# Computed mutations in a 64-residue minibinder against RNA 2',3'-cyclic phosphodiesterase

The target is RNA 2',3'-cyclic phosphodiesterase from Planctomycetota, possibly one domain of it.

Target sequence: MEKLRAFVAVEIDQGIKKRLVDLQEVLKGVECGVKWVEVENIHITLKFLGYIDEANLSAVKDIVKIAITGVSPFCIEFKGVGAFPRPERPRVLTVTVKDTSGSLSRINARLEEEFFGKLGIEKEDRRYSSHLTLGRIKFAKNVTPLVRLMARHSADDFGVERVESVVLMQSQLSPEGPIYTQLEKFYLG

Starting binder sequence: MKLEKAFDYIQDNIPDIIEFFKKYPDLEPLFEKALENEEDLKAYVKLAFKVFGIDEELKEKFGL

Computed backbone of the complex, before any changes:
């Protein structure tokens, strides 16, 4: 019996990706120990599922369909550069995603309910906060200059995207990083 | 050196570390300190390997 590592996500428009790559190139000007996320792998996670049994894949897809039922396409704004756990001591470099419609949070909440109710997958207590990941710090080198440079970009605006779909993704472990496979795309509306 | 490679393997394979820590919250405090000392790095790697279900063959590759 094979298990799949999976997550539900929103894809990033090419125009937004170009602006994100431009920021990554600026930040690379500081020689530091950051592993930058490949542009094709940048995404917004709606829910990380962990391991799921292959036998449950059809049920997983049905849950995603239910979670987006009645949700019309909506706009999100990519604005603000930050870091987890905090800007002055970064481990993960992020861009904030602003969602005035609340649709991302609504879909996340439905995913939490349905995965718990149908597959017993534990709900997360923490509030959903939409973001994307630009890079991860792998070792402490030149972190102070990086923090200063990021502060200059903390209010950058990367634009607006109209979200028309969500995707179910498989993540396979590899020595060079994850191999992502799209298992299914689900259209809103 | 092997411990650092194991850490890189883990980190490279997490799609979104913020959402990942929501699911596996015990990892978060260890991750915050893992870059600063070897003891916390070792603890993080061991727990993360357990969470990822990494088999004995791959553990041997990293000397764990």
């Amino acid at each position: 019996m094979e298990k799949l590592r999976a997550f539900v996500a929103v894809e990033i428009d090419q125009g937004i990706k170009k602006r994100l790559v431009d920021l990554q190139e600026v930040l690379k000007g500081v020689e530091c120990g950051v592993k930058w996320v490949e542009v094709e792998n940048i995404h917004i996670t709606l829910k990380f599922l962990g391991y799921i049994d292959e036998a449950n894949l059809s049920a997983v897809k049905d849950i995603v369909k239910i979670a987006i039922t009645g949700v019309s396409p909506f706009c999100i704004e990519f604005k603000g550069v930050g870091a987890f756990p905090r800007p002055e001591r970064p481990r993960v470099l992020t861009v904030t995603v602003k969602d005035t419609s609340g649709s991302l949070s609504r879909i996340n909440a439905r995913l939490e309910e349905e995965f718990f109710g149908k597959l017993g997958i534990e709900k997360e207590d923490r509030r959903y906060s939409s973001h994307l990941t630009l890079g991860r710090i792998k070792f402490a080198k030149n972190v102070t200059p990086l923090v200063r440079l990021m502060a200059r970009h903390s209010a950058d605006d990367f634009g607006v995207e109209r979200v028309e779909s969500v995707v179910l993704m498989q993540s396979q472990l590899s020595p060079e990083g994850p191999i992502y496979t799209q298992l299914e795309k689900f259209y809103l509306g | 050196m092997k411990l650092e490679k194991a850490f890189d393997y883990i980190q490279d394979n997490i799609p979104d570390i913020i959402e990942f820590f929501k699911k596996y919250p015990d990892l978060e405090p260890l991750f915050e300190k893992a870059l600063e000392n070897e003891e916390d790095l070792k603890a993080y790697v061991k727990l993360a390997f357990k969470v990822f279900g990494i088999d004995e063959e791959l553990k041997e590759k990293f000397g764990l």

The site poses a mixed chemical problem. Much of it is basic: the target's Arg5, Lys35, Arg91, Arg126, Arg136 and Lys138 all lie within reach of a binder. Between these charges sit greasy patches, formed by Phe7, Phe48, Phe84, Leu173 and Pro175. His43, Thr45, His131 and Thr133 belong to the paired His-x-Thr motifs that mark the catalytic cleft of this enzyme family. A binder must therefore offer acids and nonpolar surface side by side, each in its proper place.

The starting design meets the site mainly with helices 1 and 2 and the loop between them, while helices 3 and 4 reach the edges. No laboratory data enter this account: structures and outcomes alike are computed. Each trial mutates the running best, and a variant replaces it only if it is predicted to be better.

## Trial 1: Y9W and F31Q

Benchmarked against the running best, the Y9W and F31Q variant is predicted to rank far lower for binding, so the starting design is retained. In that design, Tyr9 on helix 1 lies against the target's Leu173, Ser174 and Pro175, and Phe31 on helix 3 covers Arg91. The model finds no dependable placement for the variant, so neither new side chain has contacts to interpret. Glutamine gives up the aromatic face that Phe31 offers Arg91, which may contribute, but the two mutations cannot be separated.

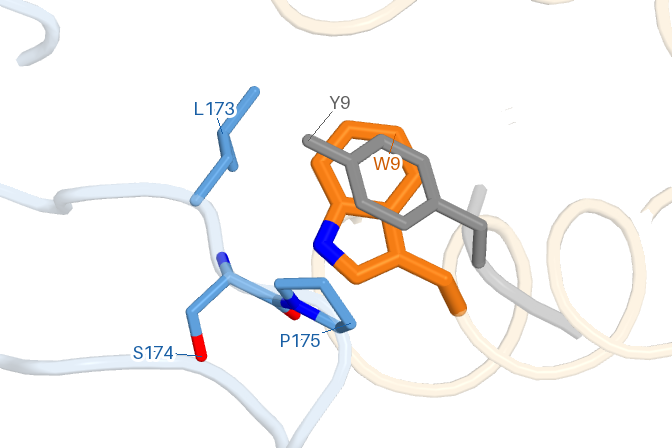
Close-up of Y9W, with the old side chain in gray, the new one in orange and the target's Leu173, Ser174 and Pro175 in blue. Here and below, any dashes link polar atoms that lie close in one sampled model; the text counts only contacts that most of the models share.

## Trial 2: P15E

In the P15E variant, recognition of the target is predicted to be far poorer, and the running best is unchanged. Pro15 sits in the loop between helices 1 and 2, against the target's Phe7, Phe48 and Tyr180. With glutamate here, the complex is not modelled with any confidence. A charged side chain is a doubtful replacement for proline beside three aromatic rings, although that is only an inference.

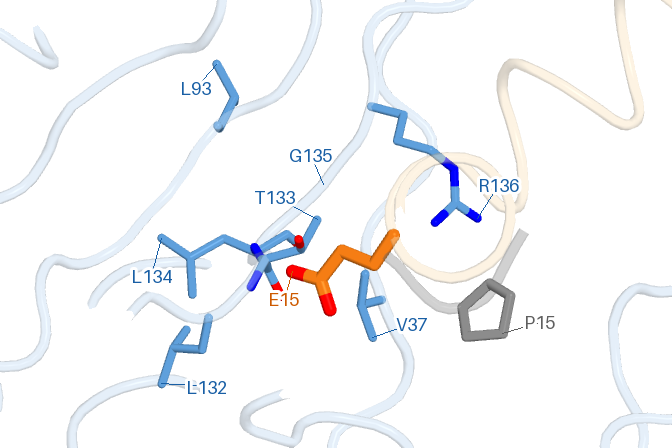
Close-up of P15E, laid onto the earlier design's pose, with the target's Val37, Leu93, Leu132, Thr133, Leu134, Gly135 and Arg136.

## Trial 3: F7H and E32Y

F7H and E32Y together likely make the binder, relative to the running best, a much looser one by prediction; the starting design stays in place. Phe7, on helix 1, has no lasting contact with the target. Glu32, on helix 3, only grazes the target's Pro85, Arg89 and Arg91. The variant's binding mode is left unresolved. E32Y removes a negative charge near two arginines, a plausible cost, but these weak starting contacts do not really explain so large a drop.

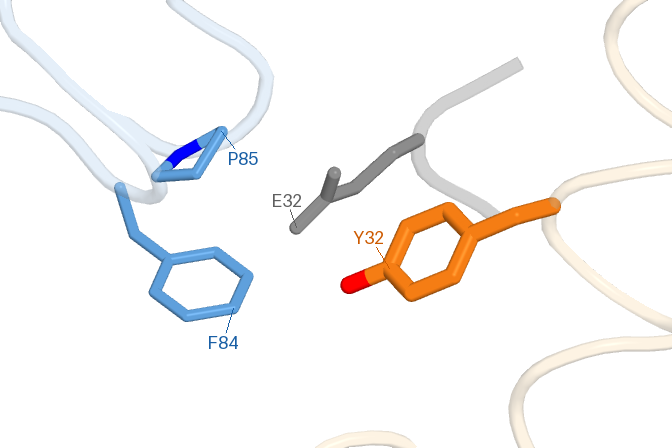
Close-up of E32Y, laid onto the earlier design's pose, with the target's Phe84 and Pro85.

## Trial 4: E36K

Benchmarked against the running best, the E36K variant is predicted to rank far lower for binding, and it is not carried forward. Glu36 on helix 3 forms salt bridges with the target's Arg89 and Arg91. Lysine reverses the charge, and the model no longer offers a trustworthy complex. The likely reason is simple: a positive side chain facing two arginines replaces attraction with repulsion.

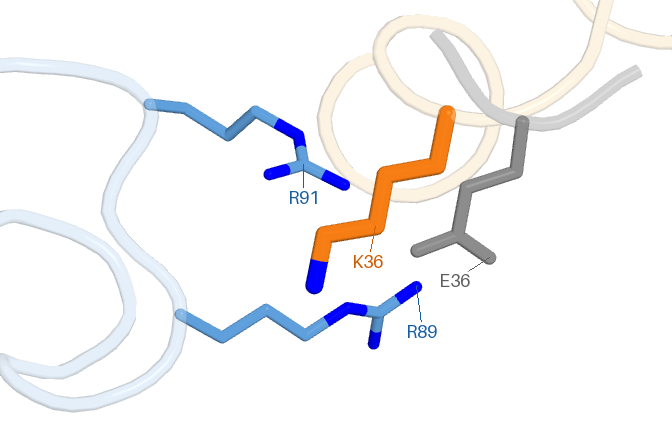
Close-up of E36K, laid onto the earlier design's pose, with the target's Arg89 and Arg91.

## Trial 5: Q11K and E36L

In the Q11K and E36L variant, recognition of the target is predicted to be far poorer, so the running best remains the starting design. Gln11 on helix 1 hydrogen-bonds to the target's Arg136 through its backbone, and Glu36 again supplies the salt bridges to Arg89 and Arg91. No reliable arrangement emerges for the variant. Both mutations make the binder less negative against a basic surface, which probably hurts, but their shares cannot be told apart.

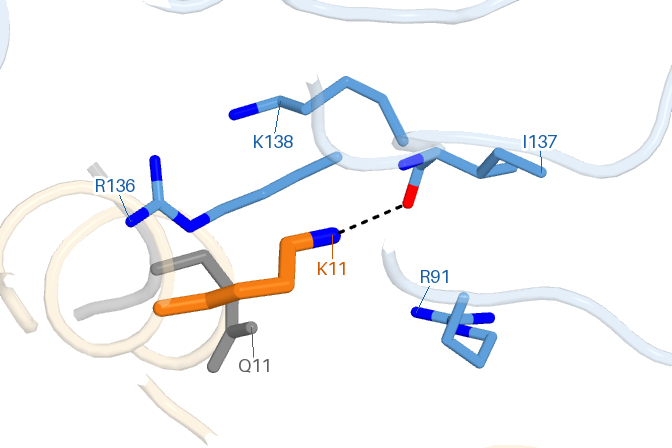
Close-up of Q11K, with the target's Arg91, Arg136, Ile137 and Lys138.

## Trial 6: D8V and D16Y

D8V and D16Y together likely make the binder, relative to the running best, a far looser one by prediction, and the starting design is kept. Asp8 on helix 1 forms a salt bridge with the target's Lys138. Asp16, in the loop after that helix, hydrogen-bonds to Thr45 and His131 and lies against both. The variant cannot be placed securely. Two acids are lost at once, and tyrosine is also much bulkier than aspartate; either change could be responsible.

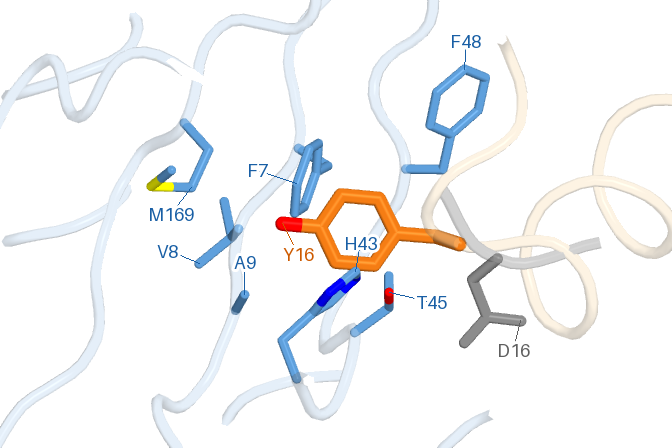
Close-up of D16Y, laid onto the earlier design's pose, with the target's Phe7, Val8, Ala9, His43, Thr45, Phe48 and Met169.

## Trial 7: D8I and Q11V

Benchmarked against the running best, the D8I and Q11V variant is predicted to rank about equally for binding, so the starting design still stands. On helix 1, Ile8 trades the salt bridge with the target's Lys138 for nonpolar packing against the same residue. Val11 keeps the backbone hydrogen bond to Arg136 and adds side-chain packing there. Elsewhere, the binder's Phe7 gains contact with Lys138 and its Leu35 with Ile137. The added packing may offset the lost charge pair.

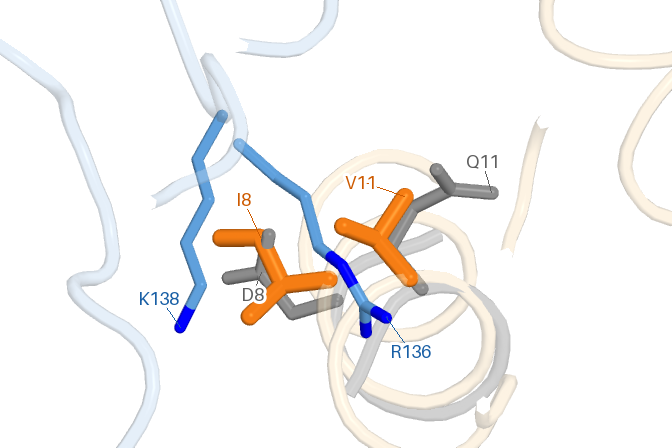
Close-up of Q11V and D8I, with the target's Arg136 and Lys138.

## Trial 8: E28M

In the E28M variant, recognition of the target is predicted to be far poorer, and the mutation is dropped. Glu28, on helix 3, pairs with the target's Arg126 in a salt bridge and also lies against Phe84. Methionine could still suit the phenylalanine, but it cannot pair with the arginine. The variant yields no believable complex, and the missing charge is the probable cause.

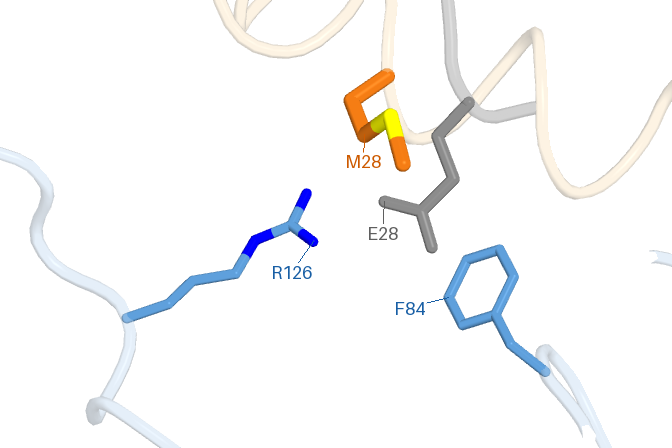
Close-up of E28M, laid onto the earlier design's pose, with the target's Phe84 and Arg126.

## Trial 9: N13H and K61W

N13H and K61W together likely make the binder, relative to the running best, a far looser one by prediction; the starting design continues. Asn13 on helix 1 packs against the target's Leu173 and Gly177, and its side chain hydrogen-bonds to the backbone of Ser174. Lys61 on helix 5 has no stable contact with the target. The variant's pose is too uncertain to read. Histidine's larger ring may fit poorly in asparagine's place, but K61W could equally be at fault.

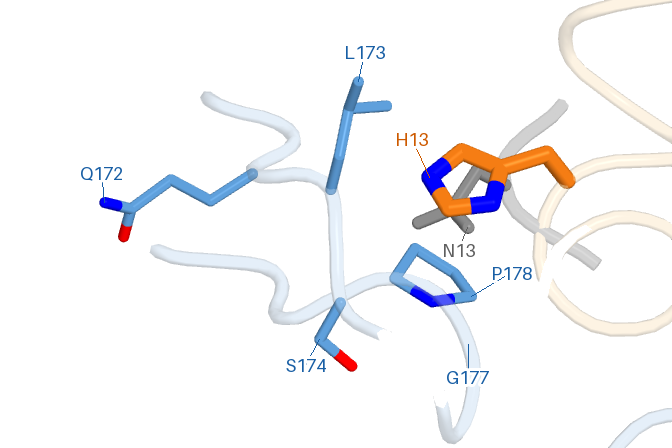
Close-up of N13H, laid onto the earlier design's pose, with the target's Gln172, Leu173, Ser174, Gly177 and Pro178.

## Trial 10: N13H and F52V

Benchmarked against the running best, the N13H and F52V variant is predicted to rank lower for binding, so nothing is carried forward. Asn13 has the role just described. Phe52 on helix 4 packs against the target's Arg5 and Leu173, while its backbone hydrogen-bonds to Arg5. The modelled interface is again unsettled. Valine is smaller than phenylalanine and covers less surface, a possible reason, though N13H is present too.

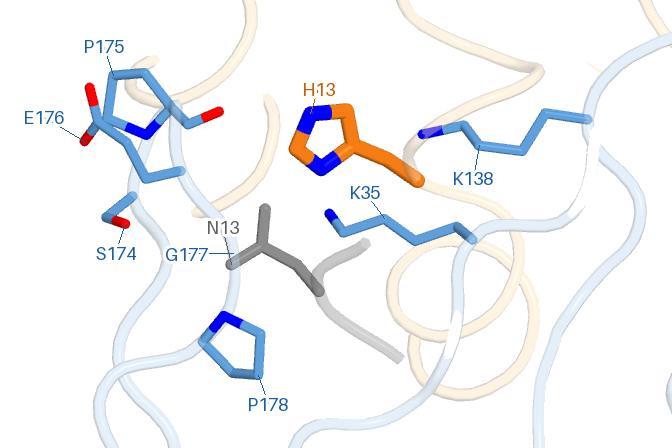
Close-up of N13H, laid onto the earlier design's pose, with the target's Lys35, Lys138, Ser174, Pro175, Glu176, Gly177 and Pro178.

## Trial 11: E32R and F52Y

In the E32R and F52Y variant, recognition of the target is predicted to be far poorer, and the starting design persists as the running best. E32R puts a positive charge on helix 3 near the target's Arg89 and Arg91, where Glu32 made only slight contact. F52Y keeps an aromatic ring on helix 4 but adds a hydroxyl. The model gives no firm pose. Repulsion between arginines is the more obvious suspect, but the pair leaves this unproven.

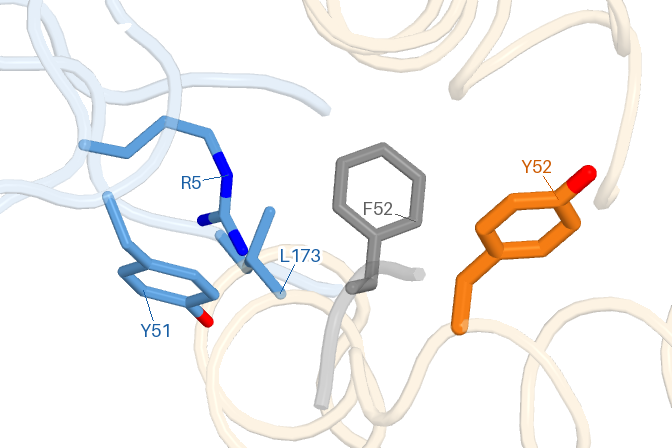
Close-up of F52Y, laid onto the earlier design's pose, with the target's Arg5, Tyr51 and Leu173.

## Trial 12: Y9F and F21Y

Y9F and F21Y together likely make the binder, relative to the running best, a far tighter one by prediction, and this variant becomes the running best. Phe9 on helix 1 keeps Tyr9's packing against the target's Leu173, Ser174 and Pro175. On helix 2, Tyr21 gives up Phe21's packing on Phe84 and makes only slight contact with Arg126.

Other contacts shift as well. The binder's Glu32 gains a salt bridge with Arg91, and its Phe62 now packs against Leu173 and Pro175. Asp16 loses its packing on His131, and Leu35 its packing on Arg91. Losing a hydroxyl in a largely nonpolar patch may favor Phe9, but the contacts do not show which mutation matters more.

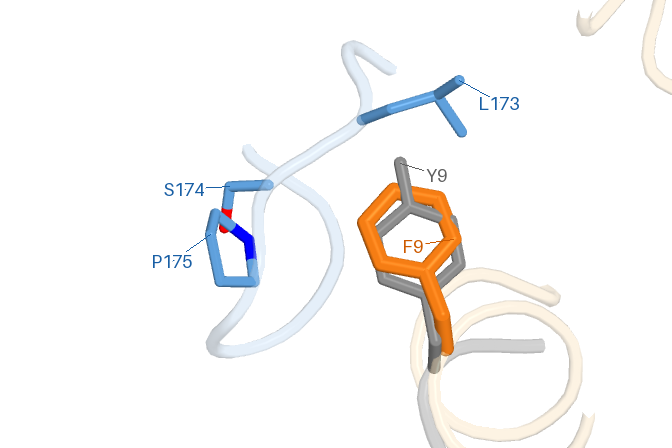
Close-up of Y9F, with the target's Leu173, Ser174 and Pro175.

## Trial 13: P15E

Benchmarked against the running best, which now carries Phe9 and Tyr21, the P15E variant is predicted to rank higher for binding and takes over as the running best. Glu15, in the loop between helices 1 and 2, keeps Pro15's contacts with the target's Phe7, Phe48 and Tyr180. It adds a salt bridge with Arg5, a hydrogen bond to Ser171 and packing on both.

Nearby, the binder's Asp12 exchanges its salt bridge with Lys138 for one with Arg136, Gln11 packs on Arg136, and Phe52's backbone hydrogen-bonds to Tyr51. Ile14 loses a backbone hydrogen bond to Arg136, while Glu19 no longer sits close to the like-charged Glu124. The new charge pair with Arg5 probably helps. Why the same mutation fares so badly in the starting design is not explained by the contacts.

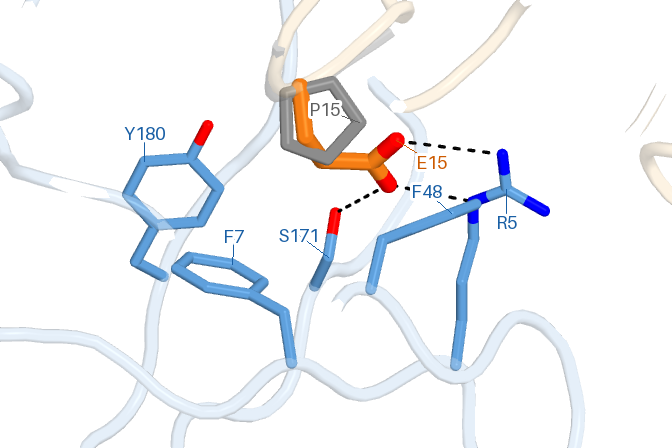
Close-up of P15E, with the target's Arg5, Phe7, Phe48, Ser171 and Tyr180.

## Trial 14: F20N and Y21W

In the F20N and Y21W variant, recognition of the target is predicted to be far poorer, so the running best keeps Phe20 and Tyr21. Both positions are on helix 2: Phe20 packs against the target's Phe48, while Tyr21 just brushes Arg126. The model cannot settle the variant on the site. Polar asparagine is a poor stand-in for an aromatic ring against Phe48, a likely factor, but Y21W may contribute.

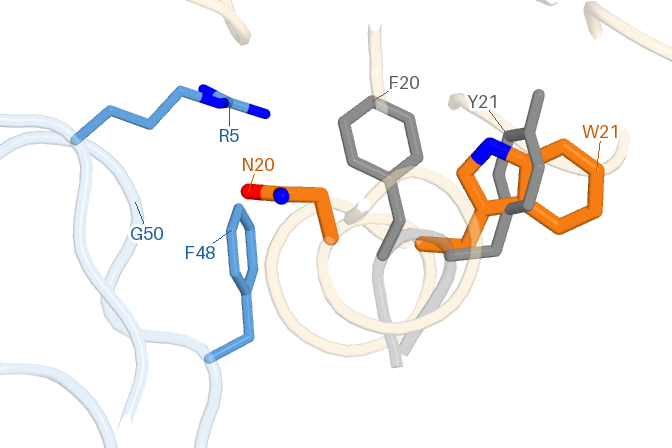
Close-up of Y21W and F20N, laid onto the earlier design's pose, with the target's Arg5, Phe48 and Gly50.

## Trial 15: E19M

E19M likely makes the binder, relative to the running best, a looser one by prediction, and Glu19 is retained. This helix 2 residue packs against the target's Thr45 and His131. Met19 preserves both contacts and adds Tyr128, while the binder's Asp12 gains a salt bridge with Lys138. The listed contacts therefore do not account for the decline. Losing a negative charge on a mostly basic site is one possible reason.

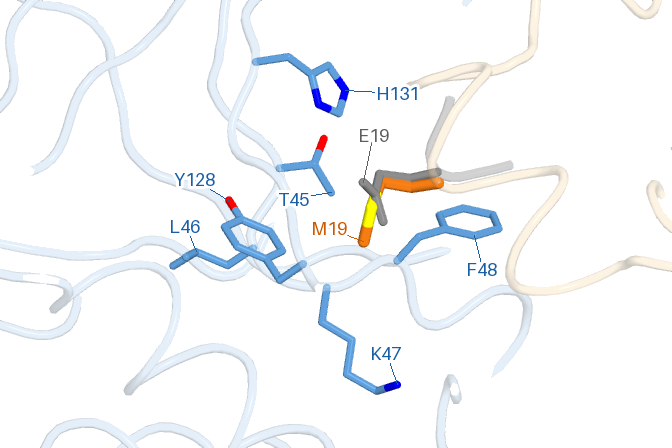
Close-up of E19M, with the target's Thr45, Leu46, Lys47, Phe48, Tyr128 and His131.

## The overall best design

The best design is the one from trial 13, carrying Y9F, P15E and F21Y. It is predicted to bind far better than the starting design, and its modelled interface is confident.

Final binder sequence: MKLEKAFDFIQDNIEDIIEFYKKYPDLEPLFEKALENEEDLKAYVKLAFKVFGIDEELKEKFGL

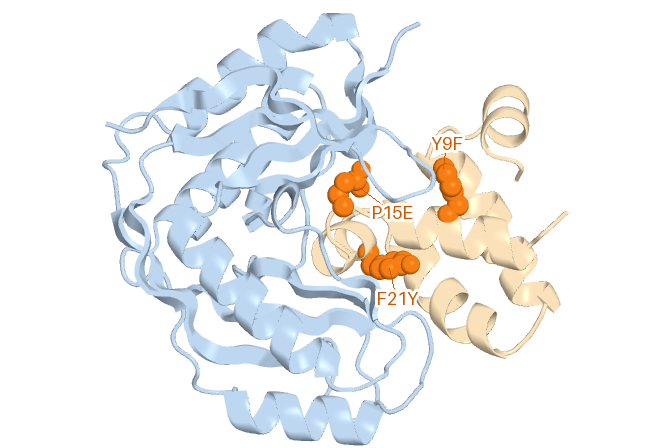
The whole final complex, with the target in pale blue, the binder in pale orange and the side chains that differ from the start as orange spheres.

## What this target wants from a binder

The predictions favor a binder that matches acids to the target's basic residues and aromatics to its greasy patches. At position 9, an aromatic ring suits Leu173 and Pro175. Phenylalanine is in the best design, while tryptophan is tried only alongside F31Q. At position 20, phenylalanine suits Phe48, and the polar alternative fails in a paired trial.

Acids matter most clearly at positions 19, 28 and 36, where single mutations to methionine, methionine and lysine, respectively, are each predicted to weaken binding. Glu28 faces Arg126 in the final model; the case for Glu36 rests on its salt bridges in the starting design. Glutamate at position 15 can reach Arg5 and Ser171, but its benefit depends on the rest of the binder. Asp16, which hydrogen-bonds to Thr45 and His131, also looks worth keeping, though its replacement is tested only together with D8V.

Asparagine at position 13 and phenylalanine at position 52 are the safer choices, on evidence from paired mutations only. Positions 8 and 11 are more forgiving: isoleucine and valine there, together, are predicted to cost little. The main thing to avoid is added positive charge facing the target's arginines, most directly at position 36. A favorable-looking contact is not enough by itself, as E19M shows.